Edits to a nanobody against a disulfide bond chaperone from Verrucomicrobiota

Target sequence: MSDDLDKDAVPEAIEIQCYFVRERNALLVRGDFSPIYTDYYLHLMQHGIRHLPEQDLLLKDGLAALGLHLAARPWNEAIAWTLSWQDPLQNVFLTGSNRAGNLVGRLFTEDVRERDQNLFISQVSVAGREPRQSLIEAHSLDFFELAESYYTRSEQRPARYFRLGGDDFVMISAQPECDLNWLFALDEEAIREIDQRETLSLLEVRHYRFDCGCGPERIYSIIANMNEESLEAVFDGSEVIAAGCPRCGARYTITSEALEAFRREQEK

Starting binder, a nanobody (VHH) numbered sequentially along its chain: DVQLVESGGGLVQPGGSLRLSCAASESLSRIRIMAWYRQGPGEQRELVAVIAYTGRSAYADSVKGRFTISRDNAKNMVYLLMSNLRPEDTAVYYCNRPWPEPWGQGTQVTVSS

Modelled complex:
């Protein structure tokens, strides 16, 4: 019948604007995440991914929180956030790269490790350097509250996140000499009127899209490192299996023949 | 908030066709993605089809090739053309933005001989 997606189409990029709030010494980062969420939902449908409403909200808020955070970070950083939550048992993985201008996420409810506390983990990667990892206890399933807590406890600079309605979000983070009394007194009304109340200097505009860039080779790499006993268990006598990308959940059909071909190529 | 009113449901025989309509109270040109959901007897509500403002669309595996979602932003309408209907397509169908939005009353589709 009709096609559902143009497989050659590139996801629409959003703009995230970063401003300096003059006289307050703070960064203001904002964007309309509607295009990210559009491609997120198309992705879910294309790959048969189903979420409960609260899981959907959790991922969407996480994508926004990470996107605003990324836009305030150096161009050479890639960042992954992991939320490990115990009741209900679930993990959220979010990642984006400033060089690639991408942002994706996946929620896991199966094969999730039980722990004795809820954790939020941030990993920062820069090419040619060892990744840096920060870990804090998570106290909320509100990703904006999580991100604020991360800033306070790990970045040791306060930040505040605001919802303006629809898919418009704002982060304000302290810079050296920040007017902290002002920062902590902000409410949604102040943010809605921020362009009238404060002098904003545009520093830069960055572009992000919901795009993983994965292919079946990512799955092959993961599976090919398993020993023969584990491979036989995964296939369980079948010639094919279905597997999802660990970053975005895109589904792939993997044949034992294609895996064997991949393994032979790796030995060369 | 956008009010959405579903219509076009009815009783149809297996193999038949129906077109559902969704009228929006506000301009659809400001709404980047619209969806159809359905909920069968004793089942959870499931996403059936989505359409972006550009016309890009995607479908649940259970309806792919049989259902077509479309939108007319000028008329503030979203449509679901259902072809080759099966008894398992029996459900109340809802039009909405993807979560979180309030739900309308939906429109009943019954497929039976």
């Amino acid at each position: 019948m009709s096609d559902d997606l143009d497989k050659d189409a590139v996801p629409e990029a959003i703009e995230i604007q970063c401003y300096f709030v003059r006289e307050r010494n703070a960064l203001l980062v904002r964007g309309d995440f509607s295009p990210i969420y559009t491609d997120y939902y198309l992705h879910l449908m294309q790959h048969g991914i189903r979420h409960l409403p609260e899981q959907d909200l959790l991922l969407k808020d996480g994508l926004a929180a990470l996107g605003l955070h990324l836009a305030a970070r150096p161009w050479n950083e890639a960042i992954a956030w992991t939320l490990s939550w115990q009741d209900p048992l679930q993990n959220v993985f979010l990642t984006g790269s400033n060089r690639a201008g991408n942002l994706v996420g996946r929620l896991f409810t199966e094969d999730v490790r039980e722990r004795d506390q809820n954790l939020f983990i941030s990993q920062v990667s820069v090419a040619g350097r060892e990744p840096r990892q920060s870990l804090i206890e998570a106290h909320s399933l509100d990703f904006f509250e999580l991100a604020e807590s991360y800033y306070t406890r790990s970045e040791q600079r306060p930040a505040r996140y605001f919802r303006l309605g629809g898919d418009d979000f704002v982060m304000i983070s302290a810079q050296p000499e920040c007017d902290l009394n002002w920062l902590f007194a902000l409410d949604e009304e102040a943010i809605r009127e921020i362009d009238q109340r404060e002098t904003l200097s545009l520093l830069e505009v960055r572009h992000y899209r919901f795009d993983c860039g994965c292919g079946p080779e990512r799955i092959y790499s993961i599976i090919a490192n398993m020993n023969e006993e584990s491979l036989e268990a995964v296939f369980d006598g079948s010639e094919v299996i279905a597997a999802g990308c660990p970053r975005c959940g895109a589904r792939y059909t993997i044949t034992s023949e294609a895996l064997e071909a991949f393994r032979r190529e790796q030995e060369k | 908030d956008v009010q959405l009113v579903e219509s076009g449901g009815g009783l149809v025989q297996p193999g038949g066709s129906l077109r559902l309509s969704c009228a929006a109270s506000e301009s659809l040109s400001r709404i980047r993605i619209m969806a159809w959901y359905r909920q069968g007897p004793g089942e959870q509500r499931e996403l059936v089809a989505v359409i972006a403002y550009t016309g890009r669309s995607a479908y649940a595996d259970s309806v792919k090739g049989r259902f077509t979602i479309s939108r007319d932003n000028a008329k503030n309408m979203v449509y679901l053309l259902m072809s080759n209907l099966r008894p398992e397509d029996t459900a109340v169908y809802y039009c909405n933005r993807p979560w979180p939005e309030p739900w309308g009353q939906g429109t009943q589709v019954t497929v039976s001989s």

All structures and binding effects described here were computed, not measured.

(1) A52Y replaced Ala52 in the binder's CDR2, which only grazed Thr38 and Leu42 on a target helix. The change seemed, in the prediction, to hurt binding badly. The variant could not be placed on the target with confidence. An alanine already within reach of the helix probably left too little room for a phenol ring. The starting design remained the running best.

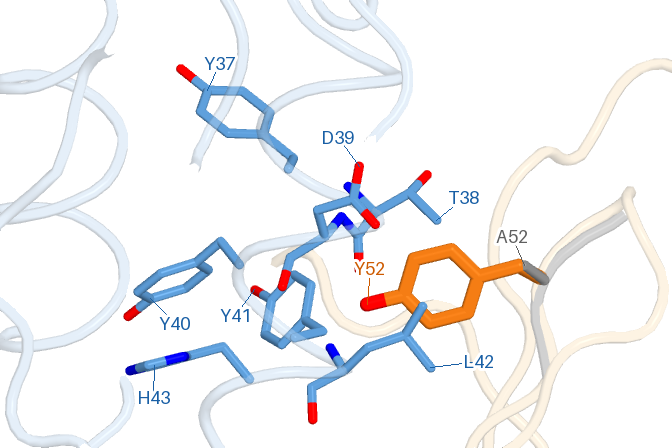
A52Y laid onto the earlier design's pose near target Thr38, Tyr41 and Leu42, with the old side chain in gray, the new one in orange and target residues in blue. Each close-up shows one of several predicted models, with close polar atoms joined by dashes; some don't hold up in repeat predictions, and the text doesn't count them.

(2) R32H altered CDR1, where Arg32 formed a salt bridge with target Glu12 and rested against Ser34 and Pro35. Given this edit, the binder was predicted to bind the target much better. His32 gave up the salt bridge, kept the contacts with Ser34 and Pro35, and both pressed against and hydrogen-bonded to Thr38. Elsewhere, binder Val50 lost its packing on target Leu42. A compact polar ring may have suited this stretch of helix better than a long, flexible chain reaching for a charge on a loop. This variant became the running best.

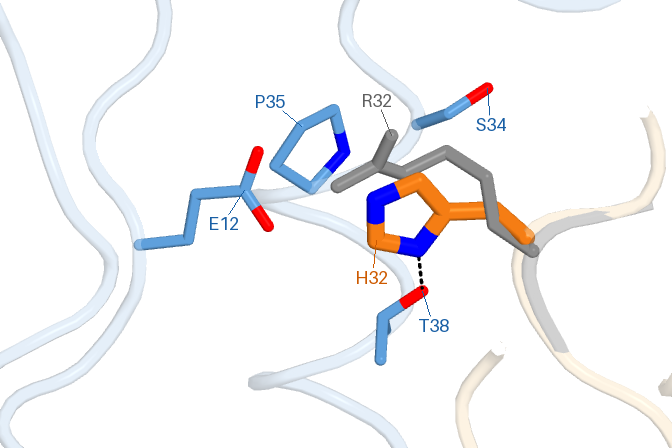
R32H with target Glu12, Ser34, Pro35 and Thr38.

(3) V50I and S57I were made together in CDR2. Val50 lay against target Met45, while Ser57 only brushed Asp4 and Leu42. The pair made predicted binding much weaker. Ile50 reached Tyr41 and Leu42 as well as Met45, and Ile57 had just a marginal contact with Leu42. Wider hydrophobic contact therefore did not ensure a better design. Either larger side chain might have strained the fit, but their effects could not be separated, and neither was kept.

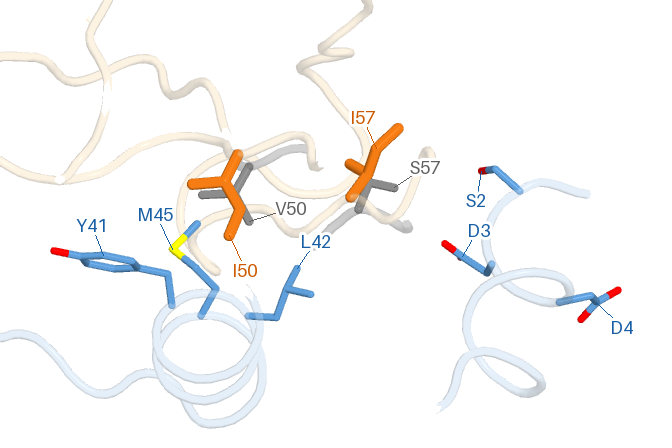
V50I and S57I with target Asp4, Tyr41, Leu42 and Met45.

(4) H32Q replaced the CDR1 histidine that sat against target Ser34, Pro35 and Thr38 and hydrogen-bonded to the last of these. The prediction gave reason to expect much weaker binding. No reliable complex emerged for the variant. Glutamine can donate and accept hydrogen bonds, but it is more flexible than histidine and has no ring, so polarity alone was apparently insufficient here. His32 was retained.

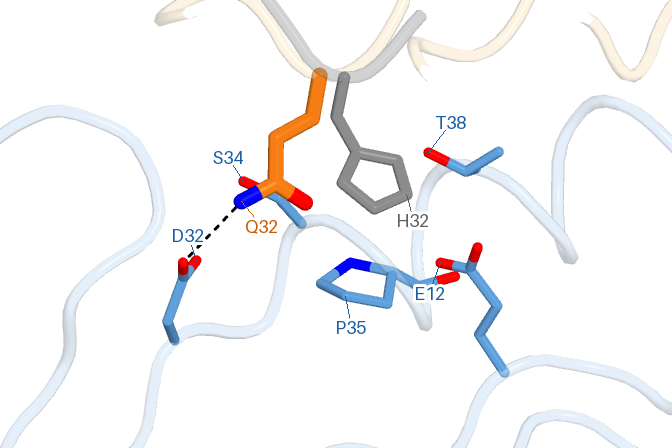
H32Q with target Glu12, Ser34, Pro35 and Thr38.

(5) S57T added a methyl group to Ser57 of CDR2, which had only slight contact with target Asp4 and Leu42. The model output indicated severely impaired binding. Thr57 still did no more than skim Leu42, and binder His32 no longer packed against target Thr38. Branching close to the backbone may have disturbed the local shape of CDR2 and the seating of the binder, although the contacts did little to explain so large an effect. The edit was dropped.

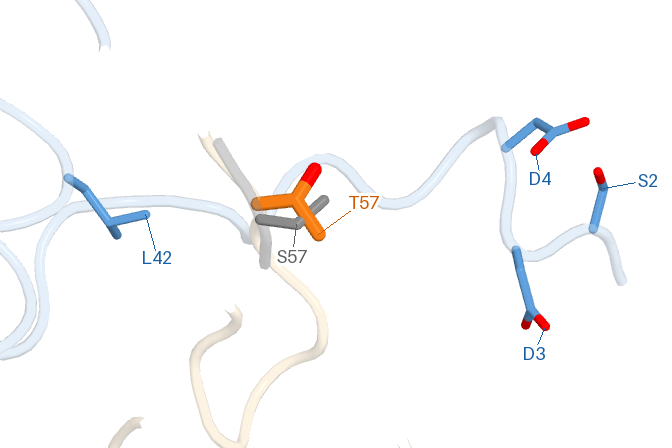
S57T with target Ser2, Asp3, Asp4 and Leu42.

(6) R56L and S57Y changed neighbouring CDR2 residues. Arg56 made a salt bridge with target Asp39 and leaned on Leu42, whereas Ser57 lay at the edge of contact with Asp4 and Leu42. The two changes seemed to do great harm to modelled binding. The binder's position on the target became uncertain. Leucine could not pair with Asp39, and tyrosine added considerable bulk at position 57; either or both could have been responsible. The running best was unchanged.

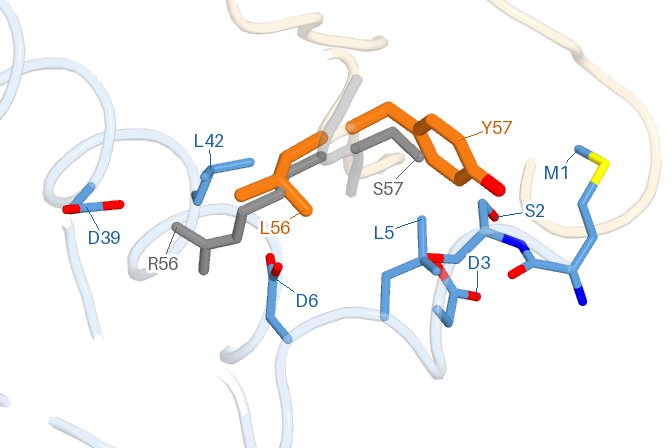
R56L and S57Y with target Leu5, Asp39 and Leu42.

(7) H32F exchanged one aromatic ring for another at the CDR1 position that met target Ser34 and Pro35 and hydrogen-bonded to Thr38. With this edit, the binder was expected to bind far worse. No dependable binding mode was found. Phenylalanine is somewhat larger than histidine and lacks its ring nitrogens, which suggested that a flat surface alone did not satisfy this partly polar site. The edit was not kept.

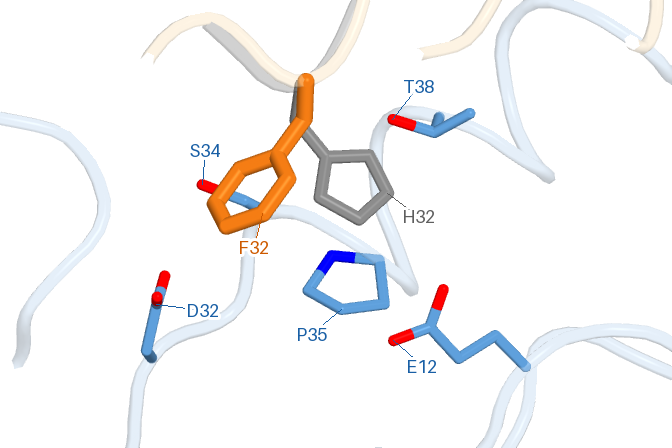
H32F laid onto the earlier design's pose, with target Glu12, Ser34, Pro35 and Thr38.

(8) H32N put a short amide in place of His32, with its packing on target Ser34, Pro35 and Thr38 and its hydrogen bond to Thr38. The edit made computed binding much weaker. Again, the binder could not be positioned reliably. Asparagine can mimic some of histidine's hydrogen bonding but offers less surface. Taken with the arginine, glutamine and phenylalanine results, this implied that the site favored small size, a ring and polarity in combination. His32 stayed.

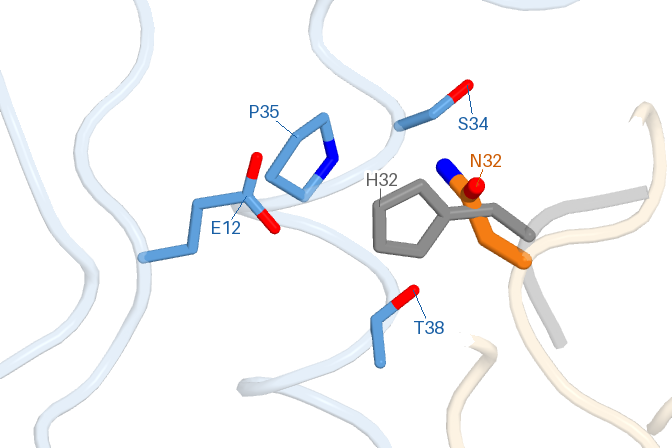
H32N with target Glu12, Ser34, Pro35 and Thr38.

(9) Y53L and A58K were combined in CDR2. Tyr53 hydrogen-bonded to target Glu12, and Ala58 nestled against Leu42 and Met45. From the modelling, there was reason to expect far weaker binding. The binder adopted a different pose, in which Leu53 only grazed target Ser34 and Thr38, and Lys58 only grazed Lys7 and Gln46. Removing the hydroxyl that bound Glu12 and placing a long, charged chain at a hydrophobic patch were both plausible causes. Neither edit was carried forward.

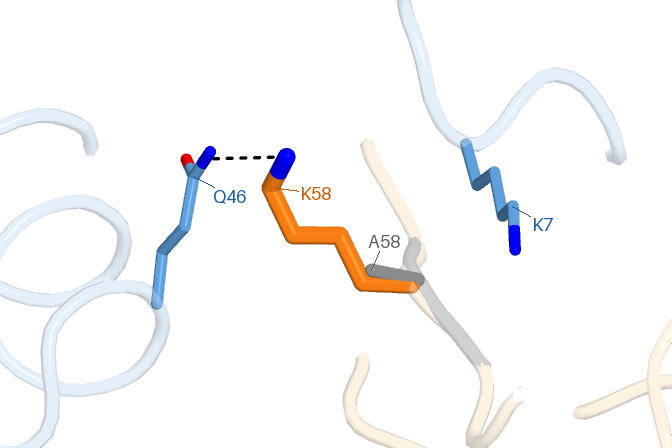
A58K with target Lys7 and Gln46, the old binder laid onto the new pose.

(10) T54D introduced a negative charge at Thr54 of CDR2, which had no persistent contact with the target. The model output indicated improved binding. Asp54 likewise made no lasting contact, and binder His32 lost its packing against target Thr38, so the contacts did not account for the gain. Aspartate is often well suited to tight turns and might have steadied the CDR2 loop, but this was conjecture. The variant, carrying R32H and T54D, became the running best.

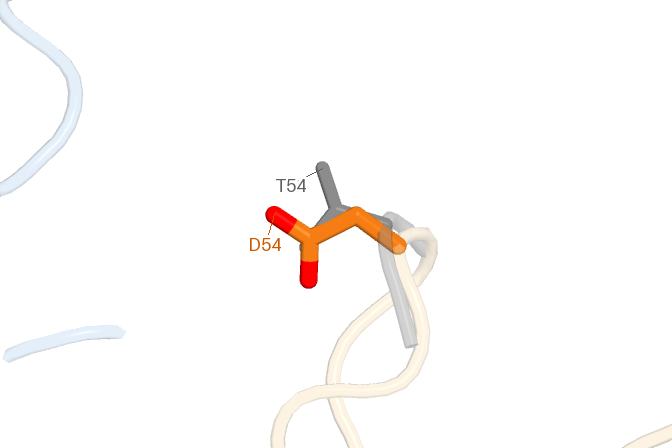
T54D, with no target residue close enough to be drawn.

(11) A58L enlarged Ala58, the CDR2 residue lying against target Leu42 and Met45. The change seemed to hurt predicted binding considerably. Leu58 contacted Leu5, Met45 and Gln46, and the pose shifted. Binder His32 moved off target Pro35 and onto Tyr37, Thr38 and Tyr41; binder Ile33 lost Thr38; and the salt bridge from framework Glu46 to target Arg50 broke. Although hydrophobic like the patch it faced, leucine was probably too large and levered the binder out of place. Ala58 was retained.

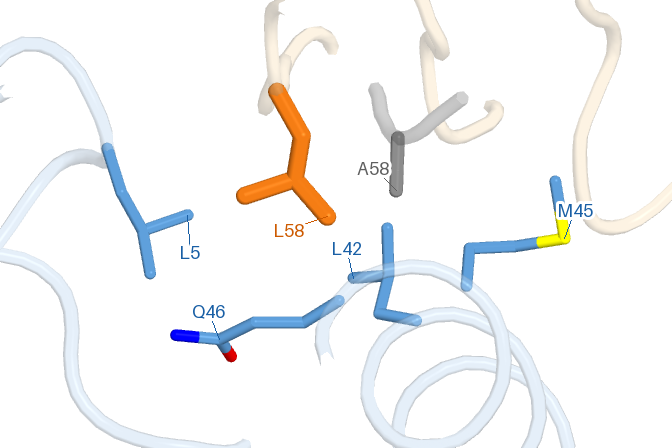
A58L with target Leu5, Leu42, Met45 and Gln46.

(12) I33D replaced Ile33 of CDR1, which rested on target Thr38. Given this edit, the binder was predicted to bind much worse. The variant had no trustworthy placement on the target. Aspartate removed most of the nonpolar surface and would probably have left a charge partly buried against the helix, where shedding its water would be costly. The running best kept Ile33.

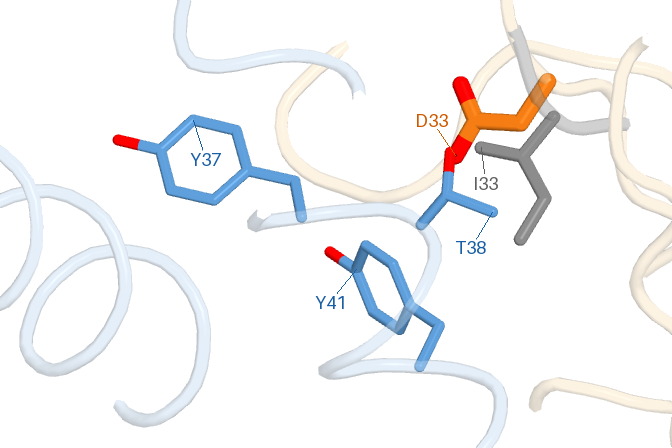
I33D with target Tyr37, Thr38 and Tyr41.

(13) S57A and P100A were made together. Ser57 of CDR2 brushed target Asp4 and Leu42, and Pro100 of CDR3 had no consistent contact with the target. The pair made predicted binding stronger. Ala57 lightly touched Leu5 and Leu42, while Ala100 remained out of steady contact. A small nonpolar residue may have sat more comfortably beside these leucines, or removing the proline may have let CDR3 relax. Neither edit was tested alone, so neither could be credited. Both were carried forward in the new running best.

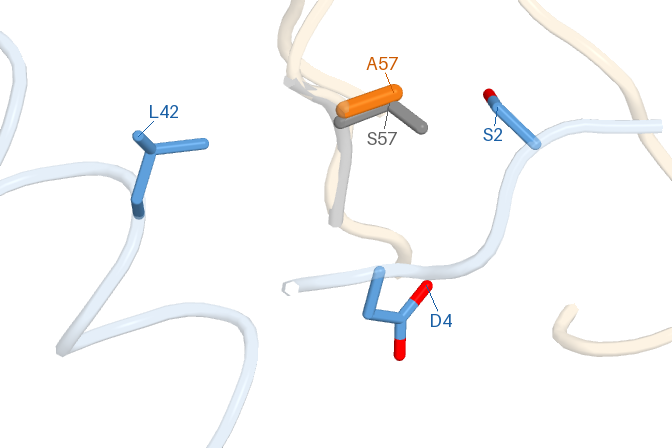
S57A with target Ser2, Asp4 and Leu42.

(14) A58T placed a small, branched, polar residue at Ala58, which contacted target Leu42 and Met45. The computation gave reason to expect much weaker binding. Thr58 preserved those contacts and added Leu5, so lost packing did not explain the result. Extra bulk, or a hydroxyl among nonpolar side chains, may have been unfavorable. Limited room at this position would also fit the leucine and lysine variants. The edit was discarded.

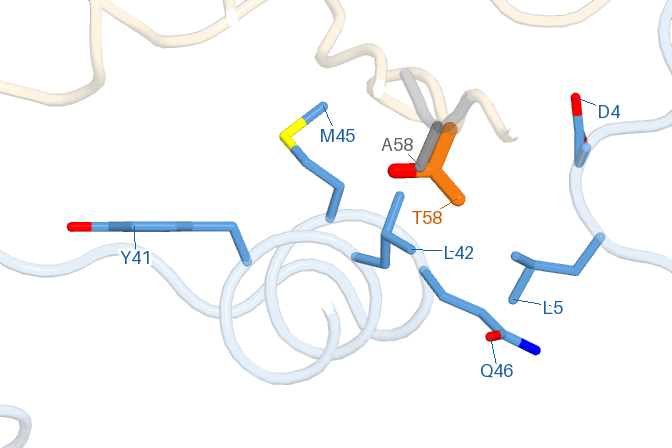
A58T with target Leu5, Leu42 and Met45.

(15) Y59V removed the aromatic ring of Tyr59 in CDR2, which made only glancing contact with target Met45. The model output indicated essentially unaltered binding. Val59 had a similarly faint contact with Met45, while binder Val50 gained packing on target Tyr41 and binder Ala58 lost it on Leu42. The ring apparently contributed little at this peripheral position. With no clear gain, the running best kept Tyr59.

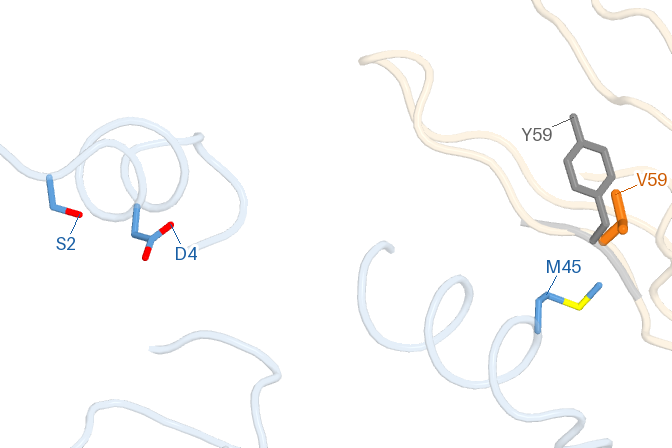
Y59V with target Ser2, Asp4 and Met45.

(16) P98V replaced Pro98 of CDR3, which lay against target Tyr41. The change seemed to hurt modelled binding greatly. Val98 still met Tyr41, but binder Val50 lost its packing on target Leu42. Proline restricts the backbone and fits well against aromatic rings, so valine may have preserved the contact without preserving the loop's shape. The edit was not adopted.

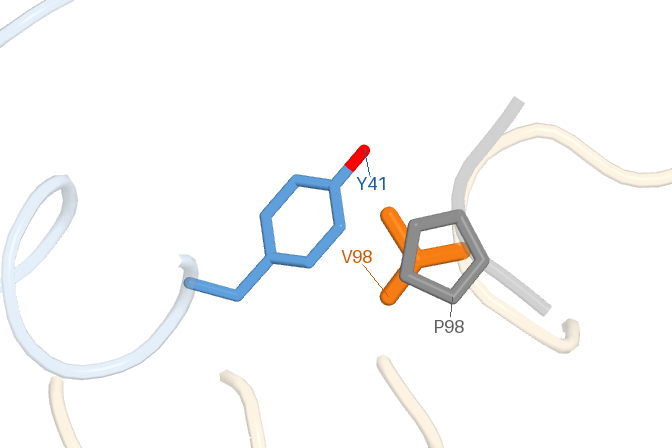
P98V with target Tyr41.

The best design overall was variant 13, carrying R32H, T54D, S57A and P100A. It had a confidently modelled interface and was predicted to bind far better than the starting design.

Final sequence: DVQLVESGGGLVQPGGSLRLSCAASESLSRIHIMAWYRQGPGEQRELVAVIAYDGRAAYADSVKGRFTISRDNAKNMVYLLMSNLRPEDTAVYYCNRPWAEPWGQGTQVTVSS

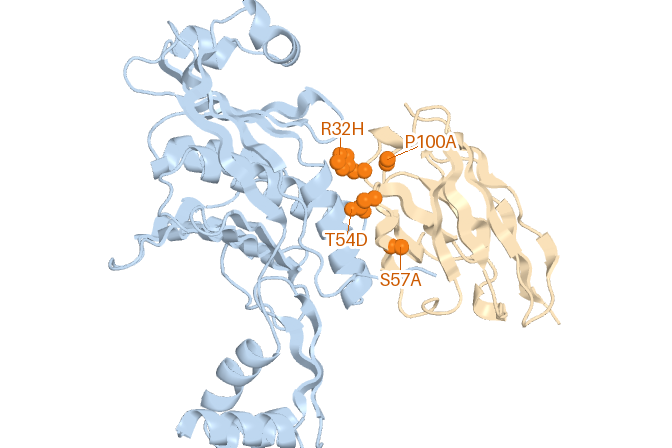
The whole final complex, with the target in pale blue, the binder in pale orange and the side chains that differ from the start as orange spheres.

The predictions favored a close fit along the target helix running from Ser34 to Gln46. Histidine was preferred at binder position 32, against target Ser34 and Pro35, over every alternative tried. Position 33 favored nonpolar isoleucine over aspartate beside target Thr38 and Tyr41. Binder Leu47 and Val50 covered target Met45, with Val50 and Ala58 also meeting Leu42. In CDR3, position 98 favored proline against target Tyr41, and Trp99 lay on target Pro53 and Asp56.

Polar contacts surrounded this core: binder Tyr53 hydrogen-bonded to target Glu12, and binder Arg56, Glu46 and Asp61 formed salt bridges with target Asp39, Arg50 and Arg251, respectively. None of these was tested by a single edit, although the paired edits that removed Tyr53 or Arg56 fared poorly. Aspartate was favored at binder position 54 without an evident contact, alanines at 57 and 100 were favored as a pair, and position 59 tolerated valine.

The predictions chiefly disfavored added bulk at binder positions 52, 57 and 58, a negative charge at 33, and replacement of His32 or Pro98. Small side chains that let CDR2 sit close to the helix were preferred, even where larger ones reached more of the target.